The binder covers a patch of strands and loops on a bacterial mannose-6-phosphate isomerase-like protein of the cupin superfamily. The patch includes a glycine-rich loop carrying a lysine, with arginines nearby, and a neighbouring stretch that presents a leucine and an aspartate.

Target sequence: MIKDNNSFVSETRENMKGGKGSVTLQHYFSKAEFGGQHIRVCAKLIIPPGASIGLHDHTGEDEVYIVLKGNGRVTDDGVVRDIHVGDAVLTGLGKSHGVECIGEETLEIMALVVTY

Starting minibinder, 89 residues: GLSDGEKAAEVRKRVEEVIAHVRRAFERHKDYFKAKGYTLQQWMGYVKSDIYDHVLPDEEKYNYVERSKGMQKEIAEKILALAKELLNN

This is the structural model for those sequences.
Amino acid sequence: MIKDNNSFVSETRENMKGGKGSVTLQHYFSKAEFGGQHIRVCAKLIIPPGASIGLHDHTGEDEVYIVLKGNGRVTDDGVVRDIHVGDAVLTGLGKSHGVECIGEETLEIMALVVTY
Amino acid sequence: GLSDGEKAAEVRKRVEEVIAHVRRAFERHKDYFKAKGYTLQQWMGYVKSDIYDHVLPDEEKYNYVERSKGMQKEIAEKILALAKELLNN
């Protein structure tokens, strides 16, 4: 299955996980389009300046962030780090993370959630 | 499938489990949340996100809640109540 960049299903979430502003999720594929049931999310997260995703845990699943554009500040298992294009974050095993856009460029992250 | 009564019972059970989970997450990260100073709106967003990610994971329960104004109101009231609890702690 191949999708054009302009065919993705988008949704906007306000105060996602207790964060600031609004985050847009562009789903590369819906959960129903996968052959298995372990990919819960496969989406691009669009986090404009001033917006964030609040601190939350991942239990029974892993989440991967890969930075595609812009710059972010991640809190991952209590460690705060700035992240840049090409950086990757892996959170699971009941641990918590959150992320915020830093600077003037919109932060874009590829997010993949895989359930155990 | 489940009857509407059985769907309602399962939704209520999952909502209570999420409320308990949110309370545990709050205690685990108390210093973080106090330092951030979440508004009521941010707390409502937190609770709502957790409920929707963990209560409505399957299409059948999601569709039931979407077509049930009574259940929607009940969930909204629980979201607000927990958000106020977290704001005041």

At the start, the binder's first helix lies against target Leu55 and Asp57, while its second helix follows the target from Arg13 to Gly18. All structures and effects on binding here are computed from a model's assessment of the interface, and none is measured.

## Candidate 1: G45D

With G45D, this binder is predicted to hold the target far more loosely than the starting design does. Binder Gly45, in the second helix, just grazes target Asn15, Lys17 and Gly18. With aspartate there, the complex cannot be modelled reliably, so there are no new contacts to interpret. A reasonable inference is that the helix runs too close to the target loop to fit the side chain. Gly45 stays.

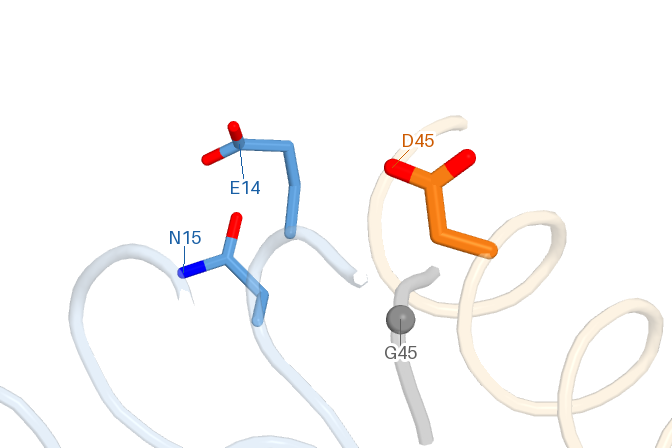
G45D near target Glu14 and Asn15, with the old side chain in gray, the new one in orange and target residues in blue. Dashes in these pictures mark polar contacts in a single prediction; only those that persist from model to model count as bonds in the text.

## Candidate 2: D50E

Introduced into the binder, D50E improves the predicted affinity. Asp50, in the second helix, has no consistent partner, whereas Glu50 forms a salt bridge with target Lys17. The extra methylene probably brings the same negative charge within reach of the lysine. Elsewhere, binder His29 moves its hydrogen bond from target Ser96 to Asp57, and binder His21 loses its bond to that aspartate. This becomes the best design so far.

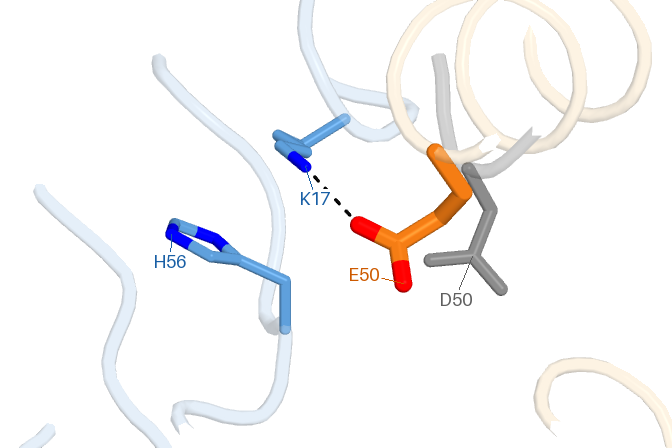
D50E shown with target Lys17 and His56.

## Candidate 3: K36E

The K36E variant is expected to bind about as well as the best design so far. Neither lysine nor glutamate at this first-helix position keeps a contact with the target, which would explain why even a charge reversal goes unnoticed. The replacement is not carried forward.

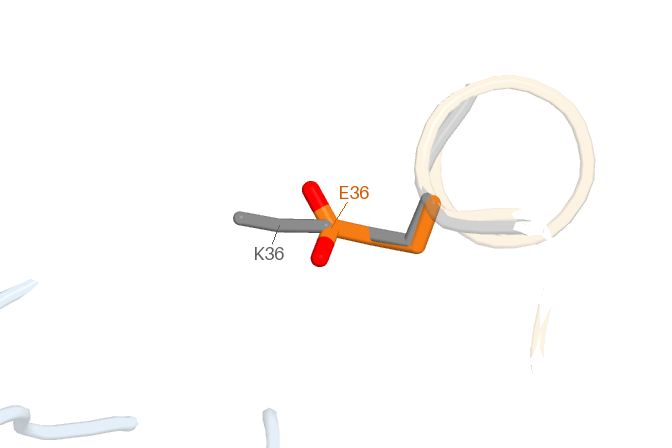
K36E on the binder, with no target residue near enough to draw.

## Candidate 4: S49E

When S49E is applied, modelled binding weakens sharply. Binder Ser49, in the second helix, rests against target Lys17 and hydrogen bonds to its backbone. Glutamate packs against target Met16 and Lys17 and gains a salt bridge with Arg13, but gives up that backbone bond. Binder Asp53 also loses a backbone hydrogen bond with target Arg40, while binder His29 regains its bond to Ser96.

The small hydroxyl seems to suit this close approach, and a new salt bridge apparently cannot make up for disturbing it. Ser49 stays.

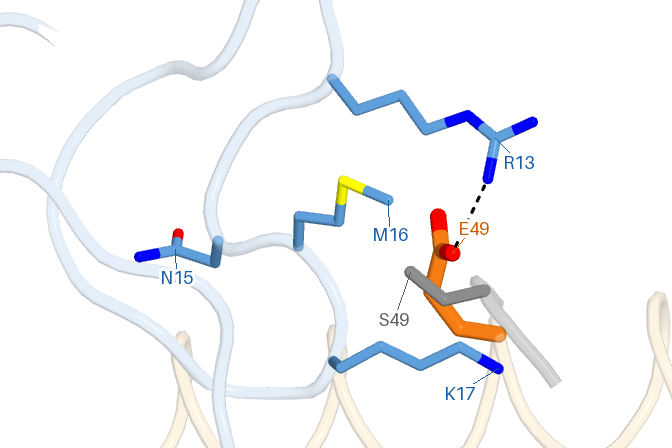
S49E beside target Arg13, Asn15, Met16 and Lys17.

## Candidate 5: Y38S

For Y38S, the prediction is looser binding. Tyr38 sits in the binder loop between the first two helices and leans on target Gly18, a contact that serine does not keep. Glycine leaves its backbone exposed, which makes a good resting place for a flat ring.

The hydrogen bond to target Asp57 also passes from binder His29 back to His21, and binder Glu50 ends up near that aspartate, where like charges may repel. Tyr38 is retained.

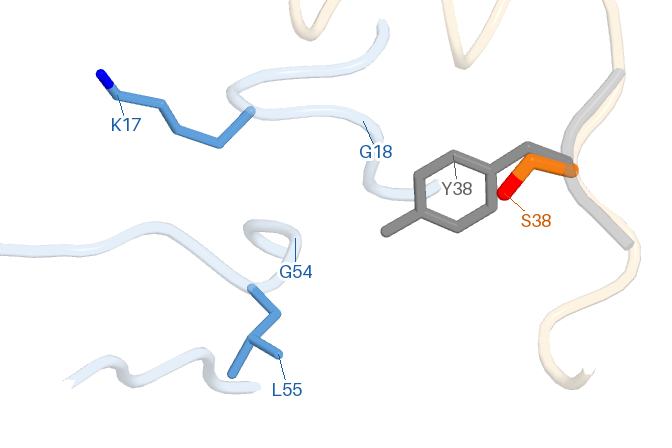
Y38S with target Lys17, Gly18, Gly54 and Leu55.

## Candidate 6: Y52A

Putting Y52A into the binder raises its computed affinity. Tyr52, in the second helix, has no lasting contact with the target, and alanine only brushes target Arg13. Binder Glu50 now packs against target Lys17 as well as pairing with its charge. Removing an unused ring may let the helix settle better, though the contacts at position 52 do not themselves explain the gain. The best design so far is now D50E+Y52A.

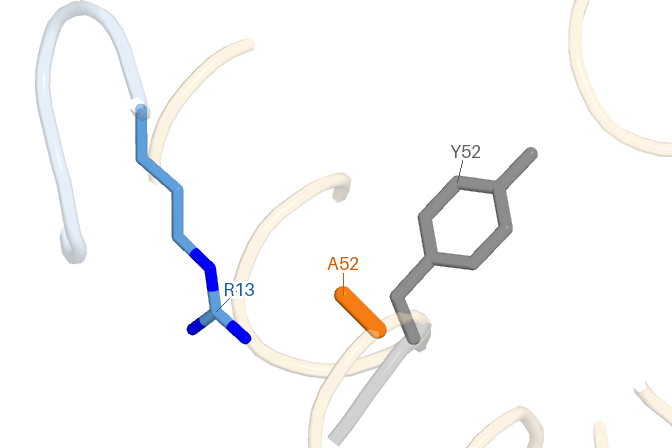
Y52A next to target Arg13.

## Candidate 7: H29V

The H29V variant is predicted to bind much worse. Binder His29 does two jobs from the first helix, packing against target Leu55 and hydrogen bonding to Asp57. Valine does neither, and binder Glu50 also loses its packing against target Lys17. A spot where a hydrophobic side chain adjoins a carboxylate plausibly suits a ring with polar nitrogens better than a short, nonpolar branch. His29 stays.

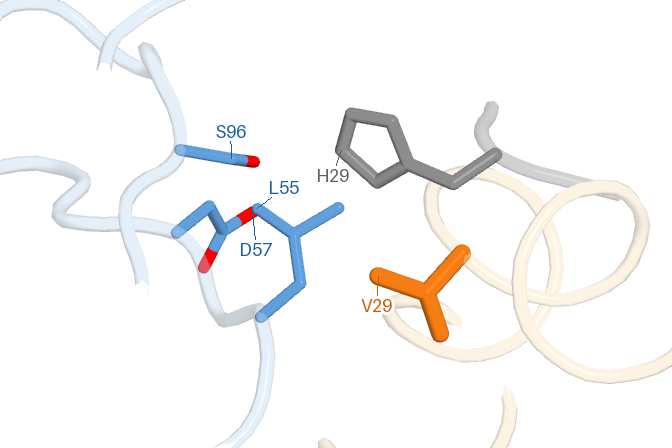
H29V with target Leu55, Asp57 and Ser96.

## Candidate 8: G45V

With G45V in place, the hold on the target is expected to weaken greatly. Glycine lightly touches target Glu14, Asn15, Lys17 and Gly18, while valine presses on Asn15. Binder Gln41 loses both its hydrogen bond and its packing with Asn15, and binder Gln42 loses its bond to the Gly18 backbone.

New packing appears along the first helix, with His21 and Ala25 on target Asp57 and His29 on target Ser96. This suggests that the added bulk shifts the binder away from its fit on the loop. The replacement is dropped.

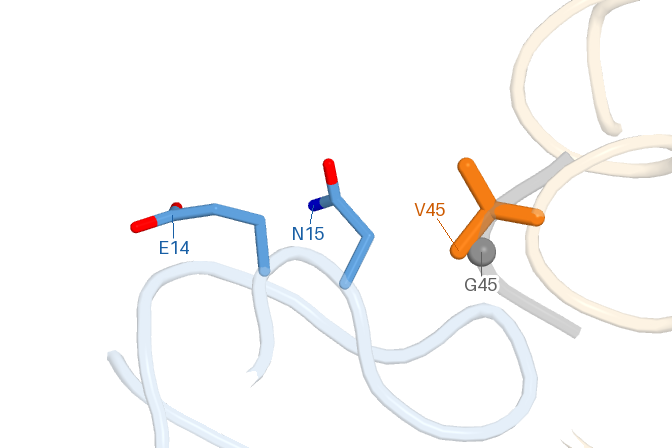
G45V beside target Glu14 and Asn15.

## Candidate 9: D53Q

As for D53Q, the modelled binder grips the target more loosely. Asp53, in the second helix, forms salt bridges with target Arg13, Lys17 and Arg40, and also has packing and a backbone hydrogen bond with Arg40. Glutamine manages only a hydrogen bond to Lys17 and the Arg40 packing. A neutral amide is presumably a poor substitute for a carboxylate amid so much positive charge.

Binder Glu50 and Pro57 also lose their packing on target Lys17 and Arg40, respectively. A new salt bridge from binder Lys36 to target Glu100 does not compensate, and Asp53 stays.

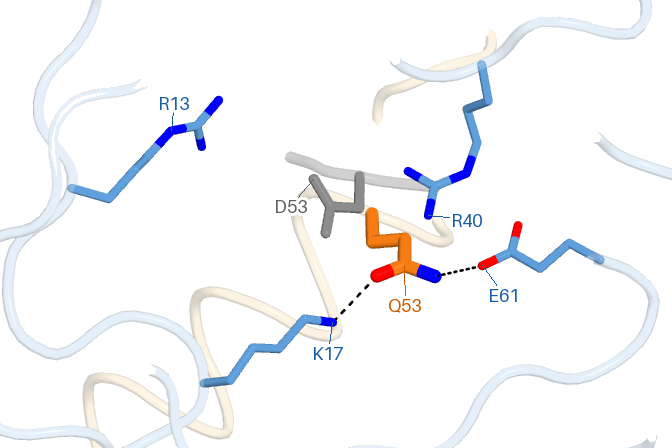
D53Q among target Arg13, Lys17, Arg40 and Glu61.

## Candidate 10: Y38H

Introduced into the binder loop, Y38H conserves the predicted affinity. Like tyrosine, histidine lies against target Gly18, and it adds a hydrogen bond to that residue's backbone. Set beside the serine result, this suggests that what counts is a ring able to reach the glycine. The extra bond brings no evident advantage, so the best design so far keeps Tyr38.

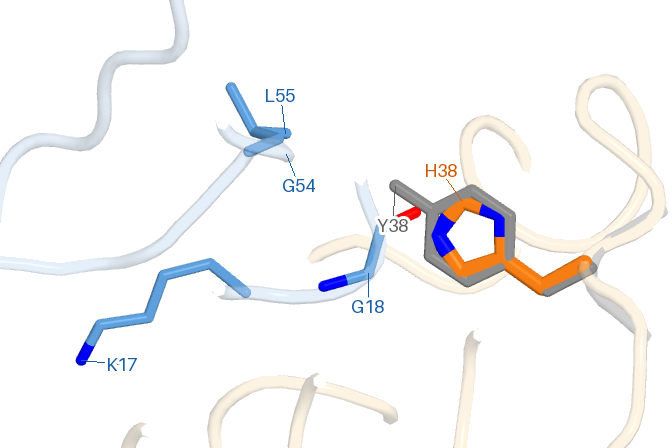
Y38H near target Lys17, Gly18, Gly54 and Leu55.

## Candidate 11: H21I

The H21I variant binds about equally well, according to the prediction. In the best design so far, His21 of the first helix only skims target Asp57 and Thr59, and isoleucine makes no persistent contact. Binder Glu50 loses its packing against target Lys17 at no apparent cost, a caution against leaning on that contact to explain other results. His21 is kept.

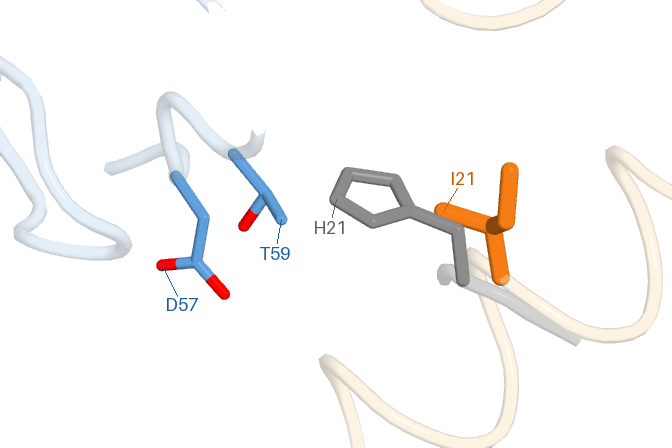
H21I with target Asp57 and Thr59.

## Candidate 12: Y38T

When Y38T is applied, binding is predicted to weaken. Threonine, like serine, fails to keep the binder loop's contact with target Gly18. Binder Phe33 picks up packing on target Leu55, and binder Gln42 gains packing on Asn15 and a bond to the Gly19 backbone, while binder Pro57 comes away from target Arg40. The gains seem insufficient to replace the ring, and Tyr38 stays.

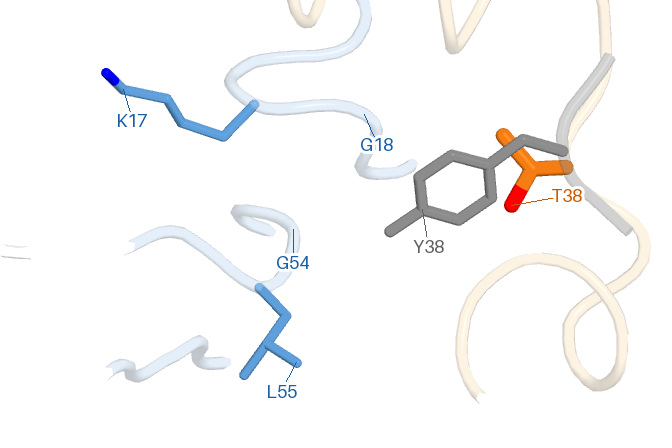
Y38T alongside target Lys17, Gly18, Gly54 and Leu55.

## Candidate 13: G45S

On this binder, G45S gives far looser computed binding. Where glycine merely grazes the target, serine packs against Asn15, and binder Gln41 loses its own packing on that residue. Binder Pro57 also loses contact with target Arg40, while binder His29 gains packing on target Ser96. Serine is small and uncharged, so the likeliest reading is that there is very little room here. Glycine is retained.

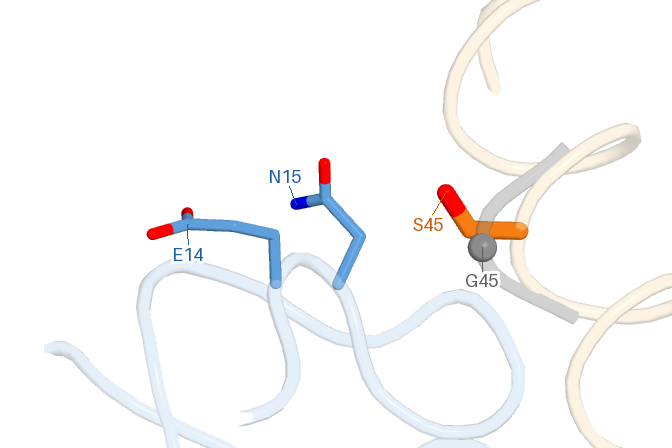
G45S next to target Glu14 and Asn15.

## Candidate 14: K36E

Introduced this time into the D50E+Y52A binder, K36E leaves the expected affinity about where it was. Once again, neither side chain engages the target consistently, so the charge at this first-helix position appears to matter little in either background. Lys36 stays.

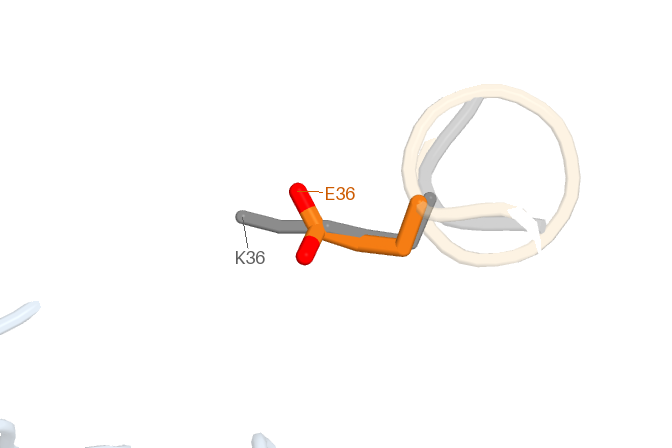
K36E in close-up, with no target residue within drawing range.

## Candidate 15: H21Y

The H21Y variant is modelled to bind about as well as the best design so far. Tyrosine turns histidine's glancing contacts into a hydrogen bond with the backbone of target Asp57 and packing against Thr59. The contacts do not explain why this brings no gain, but the similar results for histidine, isoleucine and tyrosine suggest a tolerant position. The replacement is not adopted.

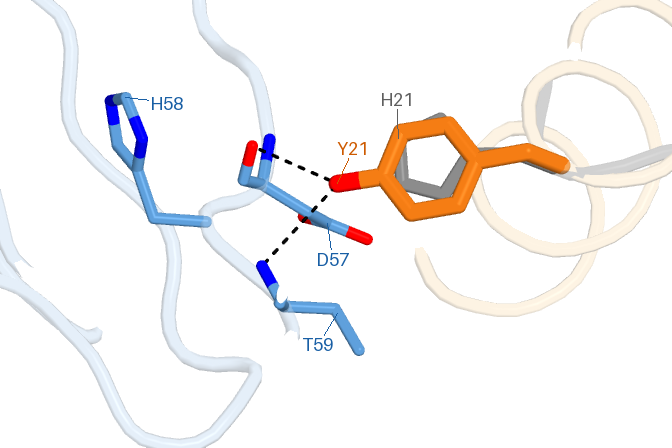
H21Y beside target Asp57, His58 and Thr59.

## Candidate 16: G45N

Once G45N is applied, predicted binding falls steeply. In place of glycine's light touch, asparagine packs against target Glu14 and Asn15 and hydrogen bonds to Asn15. Meanwhile, binder Gln41 loses its bond and packing with Asn15, and binder Gln42 no longer rests on target Gly18. As with valine and serine, the new side chain seems to make its contacts at its neighbours' expense. Gly45 stays.

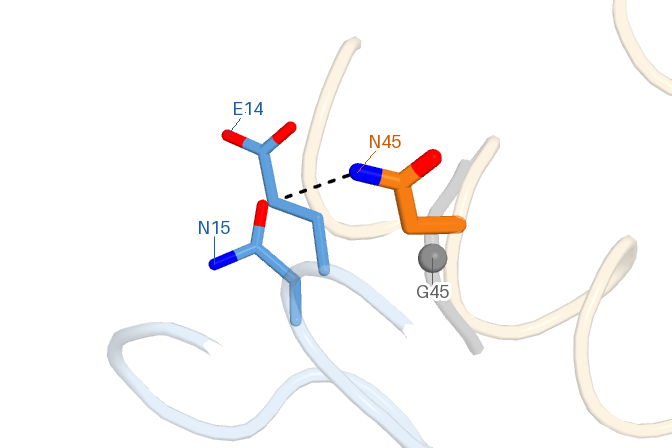
G45N with target Glu14 and Asn15.

## The best design and what this target wants

The best design overall is D50E+Y52A, which is predicted to bind far better than the starting design.

Its sequence: GLSDGEKAAEVRKRVEEVIAHVRRAFERHKDYFKAKGYTLQQWMGYVKSEIADHVLPDEEKYNYVERSKGMQKEIAEKILALAKELLNN

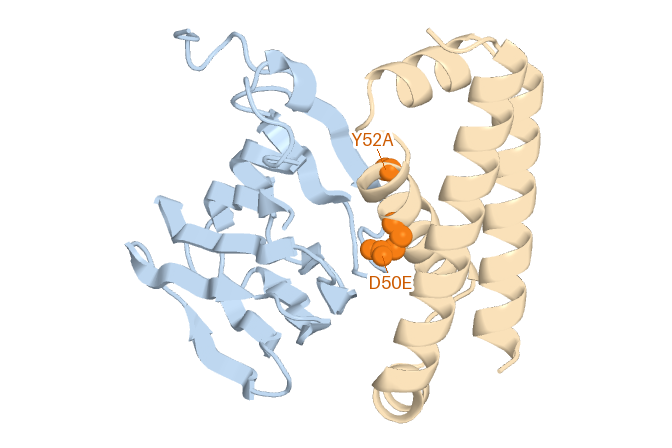
The whole final complex, with the target in pale blue, the binder in pale orange and the side chains that differ from the start as orange spheres.

The predictions favor a second helix that lies close against the target loop from Asn15 to Gly18. That means glycine at binder position 45, where aspartate, valine, serine and asparagine all carry large penalties, and serine rather than glutamate at 49, bonding to the backbone of target Lys17. Binder Gln41 and Gln42 add hydrogen bonds along this stretch, although neither is tested by replacement.

They also favor well-placed acidic side chains facing the target's basic residues: glutamate at binder position 50 to reach Lys17, and aspartate at 53 to pair with Arg13, Lys17 and Arg40. Between them, alanine is preferred to tyrosine at 52.

Over the rest of the patch, the modelled interface relies on histidine at binder position 29 to span target Leu55 and Asp57, and on a ring at 38, tyrosine or histidine, to cover target Gly18. Binder Arg28 pairs with target Asp57, Tyr32 rests on target Leu55, and Pro57 meets target Lys31 and Arg40, though their contributions are untested. Binder positions 21 and 36 tolerate the replacements tried.

The changes to avoid, going by these predictions, are adding a side chain at 45, trading the rings at 29 and 38 for short side chains, removing the charge at 53, and gaining a new contact at the cost of the close fit along the target loop.